Engineer: The target is a DUF433 domain-containing protein from Myxococcia.

Target sequence: MSGLPPVRVMHPHIELKAEDGAPFVRGTRIAVRRLYAWHKGGTSVETLLRRYPTLGPARLFDALAFAYDNLDLVEADLARERSLLAETDPDRPPAPMKQAKLPF

Starting antibody Fv: VH: QVQLVQSGAEVKKPGSSVKVSCKVSGGTFSSYYTNWVRQAPGQGLEWMGRIDPKDGETNYAQKFQGRVTITADESTSTAYMELSSLRSEDTAVYYCARTYEDHPLPIWGQGTMVTVSS VL: DIQMTQSPSSLSASVGDRVTITCQASQDIVIDLNWYQHKPGKAPNLLISDANRLQTGVPSRFSGSGSGTHFTFTISSLQPEDIATYYCQHNMIGEPVTFGQGTKLEIK

Backbone model:
């Protein structure tokens, strides 16, 4: 039971989970929705490379490019994550996209 | 409302194994990771590992690698943690905790006391 | 693995005091830092996620701040029911989860 929009443009470093179609960096559990959310909130690529030290710039740039090529998919996946988190704590408001500021 | 109900207290001898269960009620089983955390007397919380019930993929803390096995049974909405080659320092309260993927742990079981004594 | 070091290991304070606990990560975890309250005989209770996001139902006297490797947890006005051990915990993707060693808080 997916609810996610189909991918519009596939990218070499990205794979979709078979269970639900959510996009992840290939061979990892690093979700594109998280990299996108941080970057959309103003976090620099340099800061993201520090947060994900094994990722490397090629996969990071590909994940961000994938997100912007497939905004409806990635935004829906992020919204689904918020809904699942609210299910375990139904009084918790969804996290805002710009809730936290990273250093620099 | 989601509840995690763990199996009862156990007393074990050194060298044996223990298997603790964690049954989910009132919520979705397969969308959430199950984590296992223990606390020995006088010690802090110690993460042991977790399982993604959709594909059975596990991650274990290095300290427990080779001794811990975490499994899930979707048909019964139950996760299991088995710890082998028990020693006296494995005496602890064992908790299961669930969250979406690698988010923080908002929902915890009641804990299971495991006592290892000769 | 990422080591989380809390300070102090224990502290004693009076009702109404401002209490501060710190947590230091052995590597940059950006804001992937959570705070738990643990009372004997009960399961740990998540208070703060993402360094500064207060969980629903948690009193506003609790707060968190920080990023990178240094994080702070604050109780603005200590209450008797706040007697507990407090833990920081990181959930950085690609790393095993670890907890700080805990800070035992007592009322004078």
């Amino acid at each position: 039971m997916s609810g996610l929009p189909p991918v519009r443009v596939m990218h070499p470093h990205i794979e979709l989970k078979a269970e639900d179609g959510a996009p992840f960096v290939r061979g990892t559990r690093i979700a594109v929705r998280r990299l996108y959310a941080w970057h959309k909130g103003g976090t620099s690529v340099e800061t993201l490379l520090r947060r994900y030290p094994t990722l490397g710039p090629a996969r990071l740039f590909d994940a961000l490019a994938f997100a912007y090529d497939n905004l409806d998919l990635v935004e829906a996946d992020l919204a689904r994550e918020r809904s699942l988190l609210a299910e375990t704590d139904p009084d918790r408001p969804p996290a805002p996209m710009k809730q936290a500021k990273l250093p620099f | 409302q989601v509840q995690l109900v763990q199996s009862g207290a156990e007393v074990k001898k050194p060298g044996s194994s223990v298997k603790v269960s964690c049954k989910v009620s009132g919520g979705t089983f397969s969308s959430y990771y199950t984590n296992w955390v223990r606390q020995a007397p006088g010690q802090g919380l110690e993460w042991m590992g977790r399982i993604d019930p959709k594909d059975g993929e596990t991650n274990y803390a290095q300290k427990f690698q080779g001794r811990v096995t975490i499994t899930a049974d979707e048909s019964t909405s139950t996760a299991y943690m088995e710890l082998s080659s028990l020693r006296s320092e494995d005496t602890a309260v064992y908790y299961c905790a669930r969250t979406y993927e690698d988010h923080p742990l908002p929902i915890w079981g009641q804990g299971t006391m495991v006592t290892v004594s000769s | 693995d990422i080591q989380m070091t809390q300070s102090p290991s224990s502290l004693s304070a009076s009702v109404g005091d401002r209490v501060t606990i710190t947590c230091q990560a052995s590597q940059d975890i950006v804001i992937d830092l959570n705070w738990y309250q643990h009372k004997p005989g009960k399961a740990p209770n998540l208070l703060i996620s993402d360094a500064n996001r207060l969980q629903t139902g948690v009193p506003s006297r609790f707060s968190g701040s920080g990023s990178g490797t240094h994080f702070t947890f604050t109780i603005s006005s200590l209450q008797p029911e706040d007697i507990a051990t407090y833990y920081c915990q990181h959930n950085m993707i690609g790393e095993p989860v670890t907890f700080g060693q805990g800070t035992k808080l007592e009322i004078k």

All structures and binding effects here are computed predictions, not measurements.

With each chain numbered sequentially, what does the first round, VH Asp55Gln/VL Asp32Lys/VL Ile93Arg, do?

Analyst: Predicted binding is weaker, so the starting design remains the parent. VH Asp55 and VL Asp32 formed salt bridges with target Arg29 and Arg51, respectively, and VL Ile93 lay against target Tyr52. The variant has no reliable pose. Removing acids and adding bases probably suits this arginine-rich surface poorly, though no single mutation can be blamed.

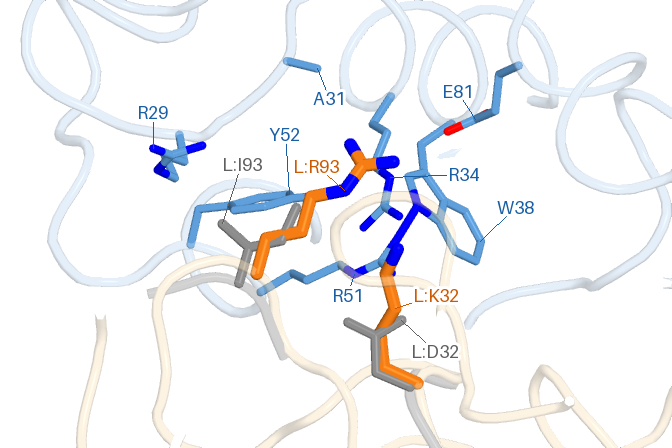
VL Ile93Arg and Asp32Lys, overlaid on the parent's pose near target Arg51 and Tyr52, with old side chains gray, new ones orange and target residues blue. Throughout, dashed lines are the polar contacts of just the one model drawn; a bond that most other predictions lack is treated as absent in the text.

Engineer: What about VH Tyr100Phe, in CDR-H3?

Analyst: Predicted binding improves, making this the parent. Tyrosine rested on the target's helical Glu81, Leu84 and Leu85; phenylalanine keeps the first two and trades Leu85 for Arg33. This partly greasy patch may prefer a ring without a hydroxyl.

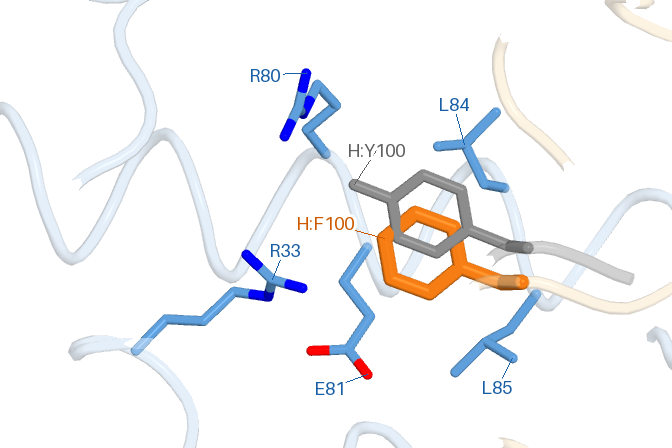
VH Tyr100Phe with target Arg33, Glu81, Leu84 and Leu85.

Engineer: And VH Asp52Tyr, in CDR-H2?

Analyst: It reduces predicted binding. The aspartate paired with target Lys17 and Arg29, whereas tyrosine merely leans on Arg29. The pose shifts, and VH Tyr32 loses its hydrogen bonds to the target. The charge probably helps anchor this loop.

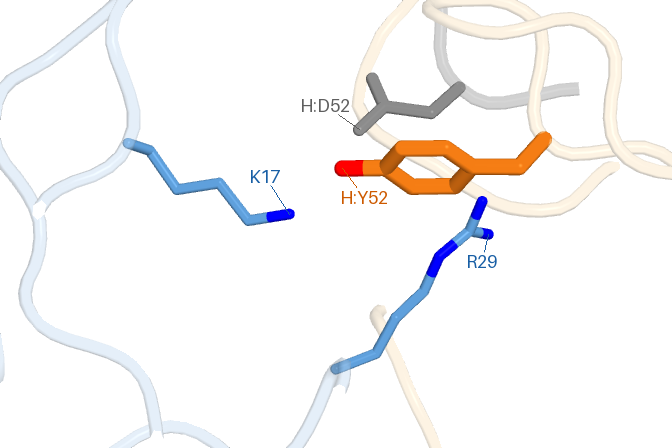
VH Asp52Tyr with target Lys17 and Arg29.

Engineer: How does VH Tyr33Trp, in CDR-H1, fare?

Analyst: Predicted binding is essentially unchanged, so the parent stays. A hydrogen bond to target Arg29 gives way to packing against the same residue, apparently an even trade.

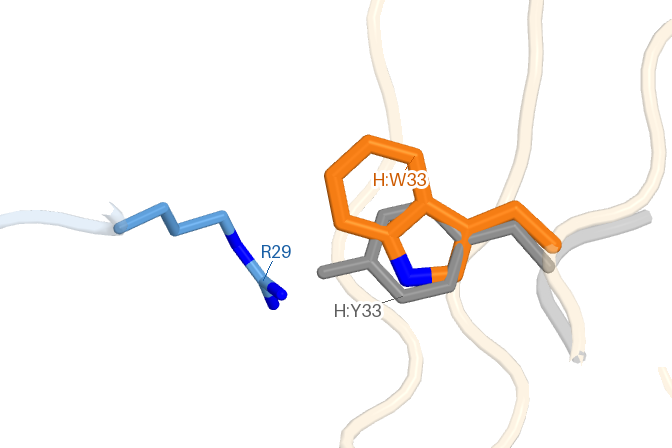
VH Tyr33Trp with target Arg29.

Engineer: What happens with VL Asp50Trp, in CDR-L2?

Analyst: Predicted binding is weaker. The aspartate only grazed target Gln99, yet with tryptophan the complex cannot be placed with confidence. That faint contact doesn't explain the result; added bulk or lost negative charge might.

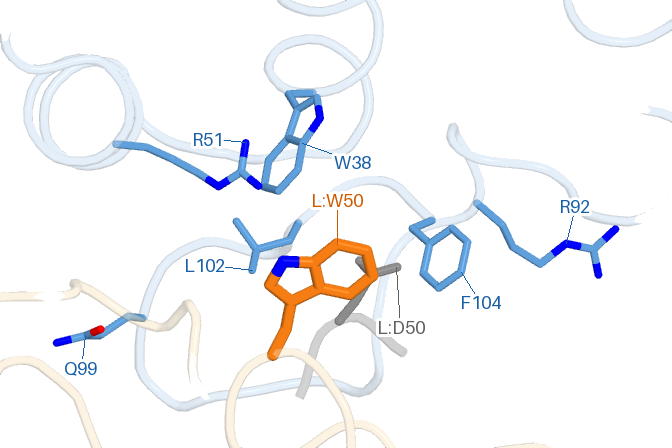
VL Asp50Trp with target Trp38, Arg51 and Gln99.

Engineer: And VH Asp55Ser/VH Phe100Tyr/VL Asp50Asn together?

Analyst: Predicted binding is far weaker, with no dependable pose. The mutations remove an acid that paired with target Arg29, restore the less favored tyrosine and neutralize the acid near target Gln99. The starting design held a pose with that tyrosine, so I suspect the lost charges contribute.

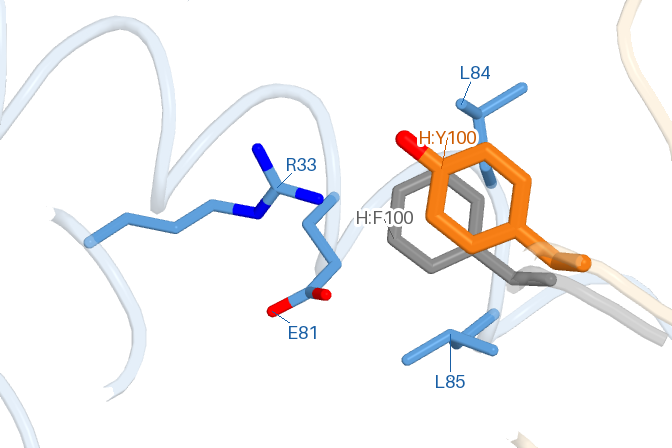
VH Phe100Tyr with target Arg33, Glu81, Leu84 and Leu85.

Engineer: What comes of VH Pro106Arg/VL Ile31Phe/VL Gly94Asp?

Analyst: Stronger predicted binding, and a new parent. In CDR-H3, proline touched target Thr88, while arginine forms a salt bridge with target Asp89. In CDR-L1, isoleucine lay on the target's Leu102 and Pro103, while phenylalanine sits against its helical Trp38 and Thr47. VL Asp94 brushes target Thr54, where glycine had no lasting contact. The charge pair and aromatic packing could both help, but their shares cannot be separated.

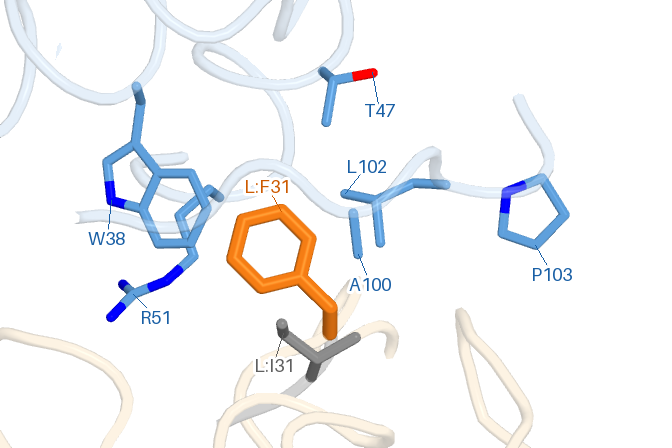
VL Ile31Phe with target Trp38, Thr47, Leu102 and Pro103.

Engineer: What does VH Ser31Met do in CDR-H1?

Analyst: It leaves predicted binding about the same and isn't kept. Both side chains touch target Leu84, and the longer one finds no additional partner.

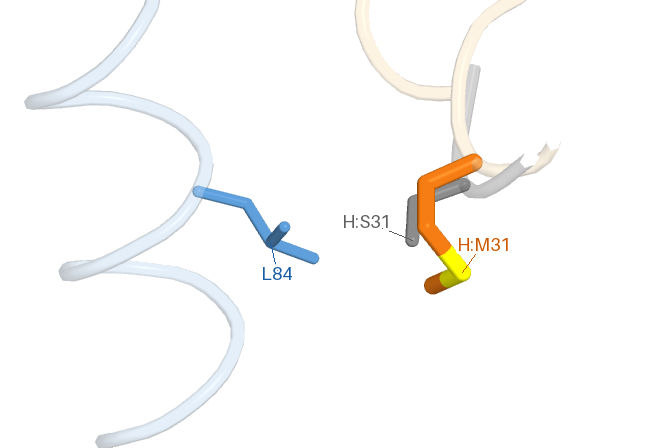
VH Ser31Met with target Leu84.

Engineer: And next door, VH Tyr32Trp?

Analyst: Predicted binding is improved, so tryptophan joins the parent. Tyrosine touched target Leu84 and Thr88 and hydrogen-bonded to the Leu84 backbone; tryptophan retains only Thr88. Those losses don't explain a gain, though the broader ring may cover the helix end better.

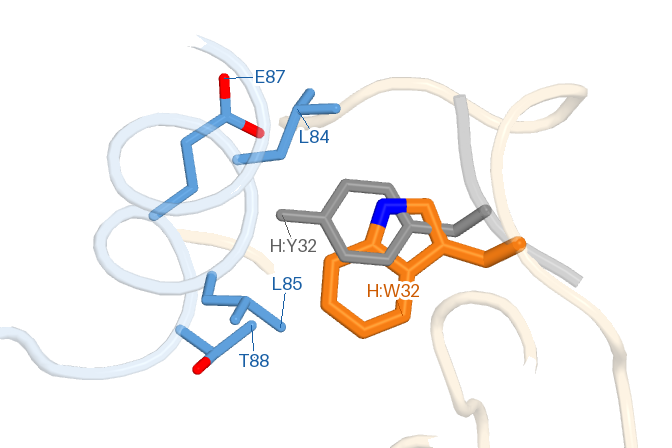
VH Tyr32Trp with target Leu84, Leu85, Glu87 and Thr88.

Engineer: How about VH Lys54Arg/VL Met92Phe?

Analyst: The pair strengthens predicted binding and is carried forward. In CDR-H2, arginine preserves the lysine's salt bridge with target Glu19. In CDR-L3, methionine skimmed target Arg50 and Arg51, whereas phenylalanine settles against target Arg51 and Pro53. Rings pack well on arginine and proline, a plausible source of the gain, but neither mutation appears alone.

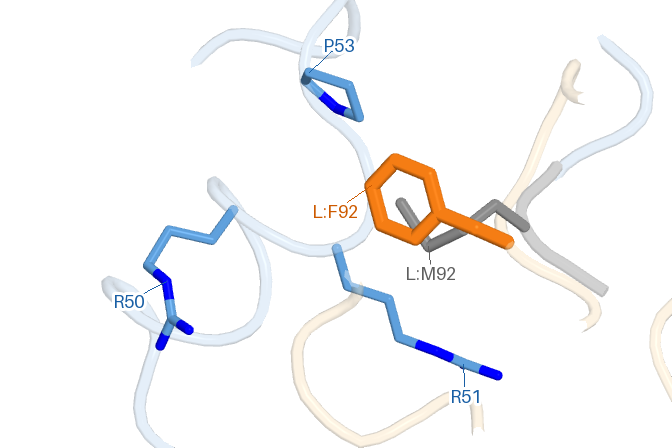
VL Met92Phe with target Arg50, Arg51 and Pro53.

Engineer: What follows from VL Asp32Glu/VL Arg53Gly?

Analyst: Reduced predicted binding. Glutamate keeps the aspartate's packing and salt bridge with target Arg51, although neighboring VL Phe31 loses touch with that arginine. Glycine gives up a light contact with target Trp38. The longer acid may disturb local packing, or glycine may loosen CDR-L2.

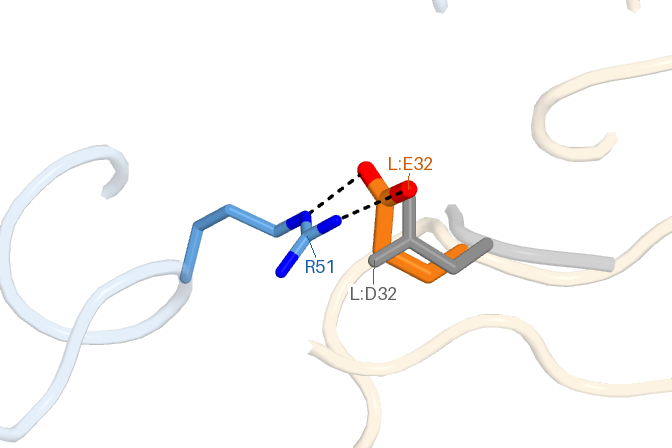
VL Asp32Glu with target Arg51.

Engineer: And VL Asp32Asn alone?

Analyst: Predicted binding is weaker here too. Asparagine still lies against target Arg51 but cannot form the salt bridge. Since the two side chains are nearly the same shape, this points to the charge itself.

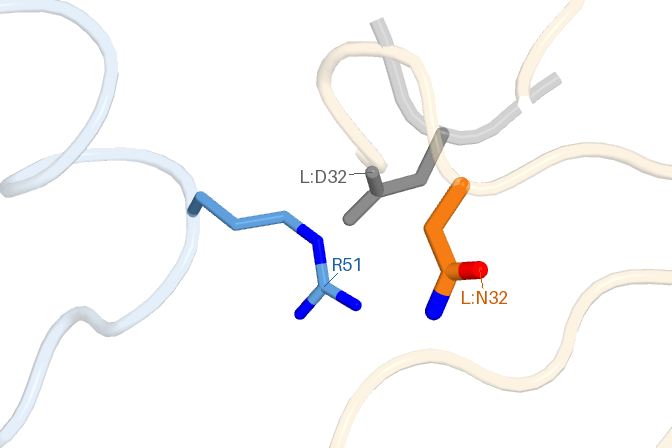
VL Asp32Asn with target Arg51.

Engineer: What about VH Thr99Ser, at the base of CDR-H3?

Analyst: Predicted binding is stronger, and this becomes the parent. Neither residue makes steady contact with the target, so the interface offers no direct explanation. Dropping a methyl group might let the loop settle differently.

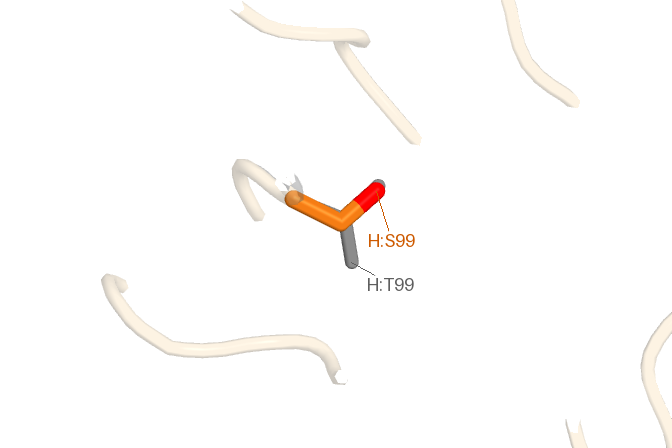
VH Thr99Ser, with no target residue close enough to draw.

Engineer: How does VH Trp32Leu turn out?

Analyst: It reduces predicted binding. In this parent, tryptophan spans target Leu85 and Thr88; leucine reaches only Thr88. The pose moves, and VH Arg106 loses its contacts with both. With tryptophan also beating tyrosine, a large ring seems to fit best.

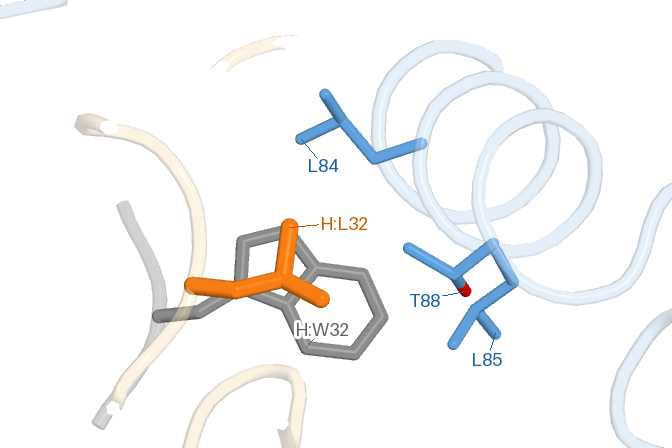
VH Trp32Leu with target Leu84, Leu85 and Thr88.

Engineer: And VH Asp102Thr/VL Phe31Gln?

Analyst: Predicted binding is much weaker. In CDR-H3, aspartate bridged target Arg34 and Arg51, while threonine holds on to nothing. Phenylalanine covered target Trp38, Thr47 and Arg51, while glutamine just grazes Arg51. VH His103 also loses its hydrogen bond to target Glu81. Either mutation, or both, could be responsible.

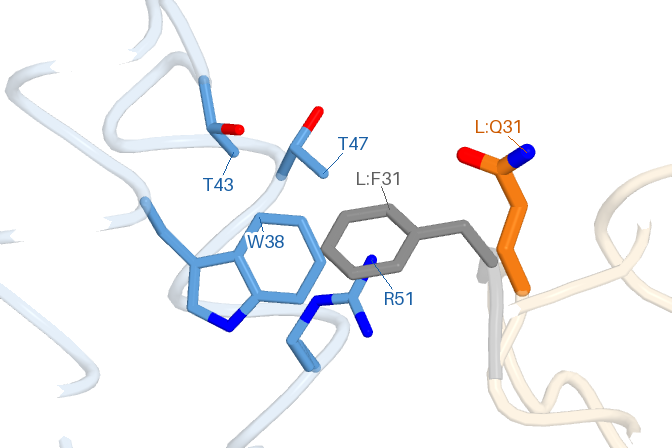
VL Phe31Gln with target Trp38, Thr47 and Arg51.

Engineer: Which design comes out best overall?

Analyst: The parent formed by VH Thr99Ser, with a confidently modelled interface and far stronger predicted binding than the start. It carries VH Tyr32Trp/Lys54Arg/Thr99Ser/Tyr100Phe/Pro106Arg and VL Ile31Phe/Met92Phe/Gly94Asp.

Final sequences: VH: QVQLVQSGAEVKKPGSSVKVSCKVSGGTFSSWYTNWVRQAPGQGLEWMGRIDPRDGETNYAQKFQGRVTITADESTSTAYMELSSLRSEDTAVYYCARSFEDHPLRIWGQGTMVTVSS VL: DIQMTQSPSSLSASVGDRVTITCQASQDIVFDLNWYQHKPGKAPNLLISDANRLQTGVPSRFSGSGSGTHFTFTISSLQPEDIATYYCQHNFIDEPVTFGQGTKLEIK

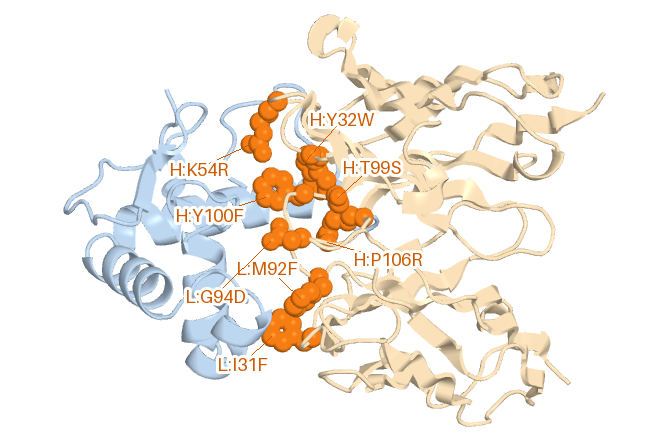
The final complex, with the target pale blue, the binder pale orange and side chains that differ from the start as orange spheres.

Engineer: So what does this target want from a binder?

Analyst: The predictions favor acids facing its arginines. VH Asp52, Asp55 and Glu57 surround target Arg29; VH Glu101 meets target Arg33; VH Asp102 bridges target Arg34 and Arg51; and VL Asp28 and Asp32 pair with target Arg50 and Arg51, respectively. Single mutations support this most directly at VH Asp52 and VL Asp32.

They also favor aromatic rings at VH Trp32 and Phe100, on the target helix from Glu81 to Thr88, and serine at VH position 99. With less certainty, because they arrived in groups, they favor VL Phe31 on target Trp38, VL Phe92 on target Pro53 and VH Arg106 opposite target Asp89.

The changes to avoid, by these predictions, are neutralizing or reversing the acids that face the arginines, replacing VH Trp32 with a smaller side chain and putting tryptophan at VL position 50.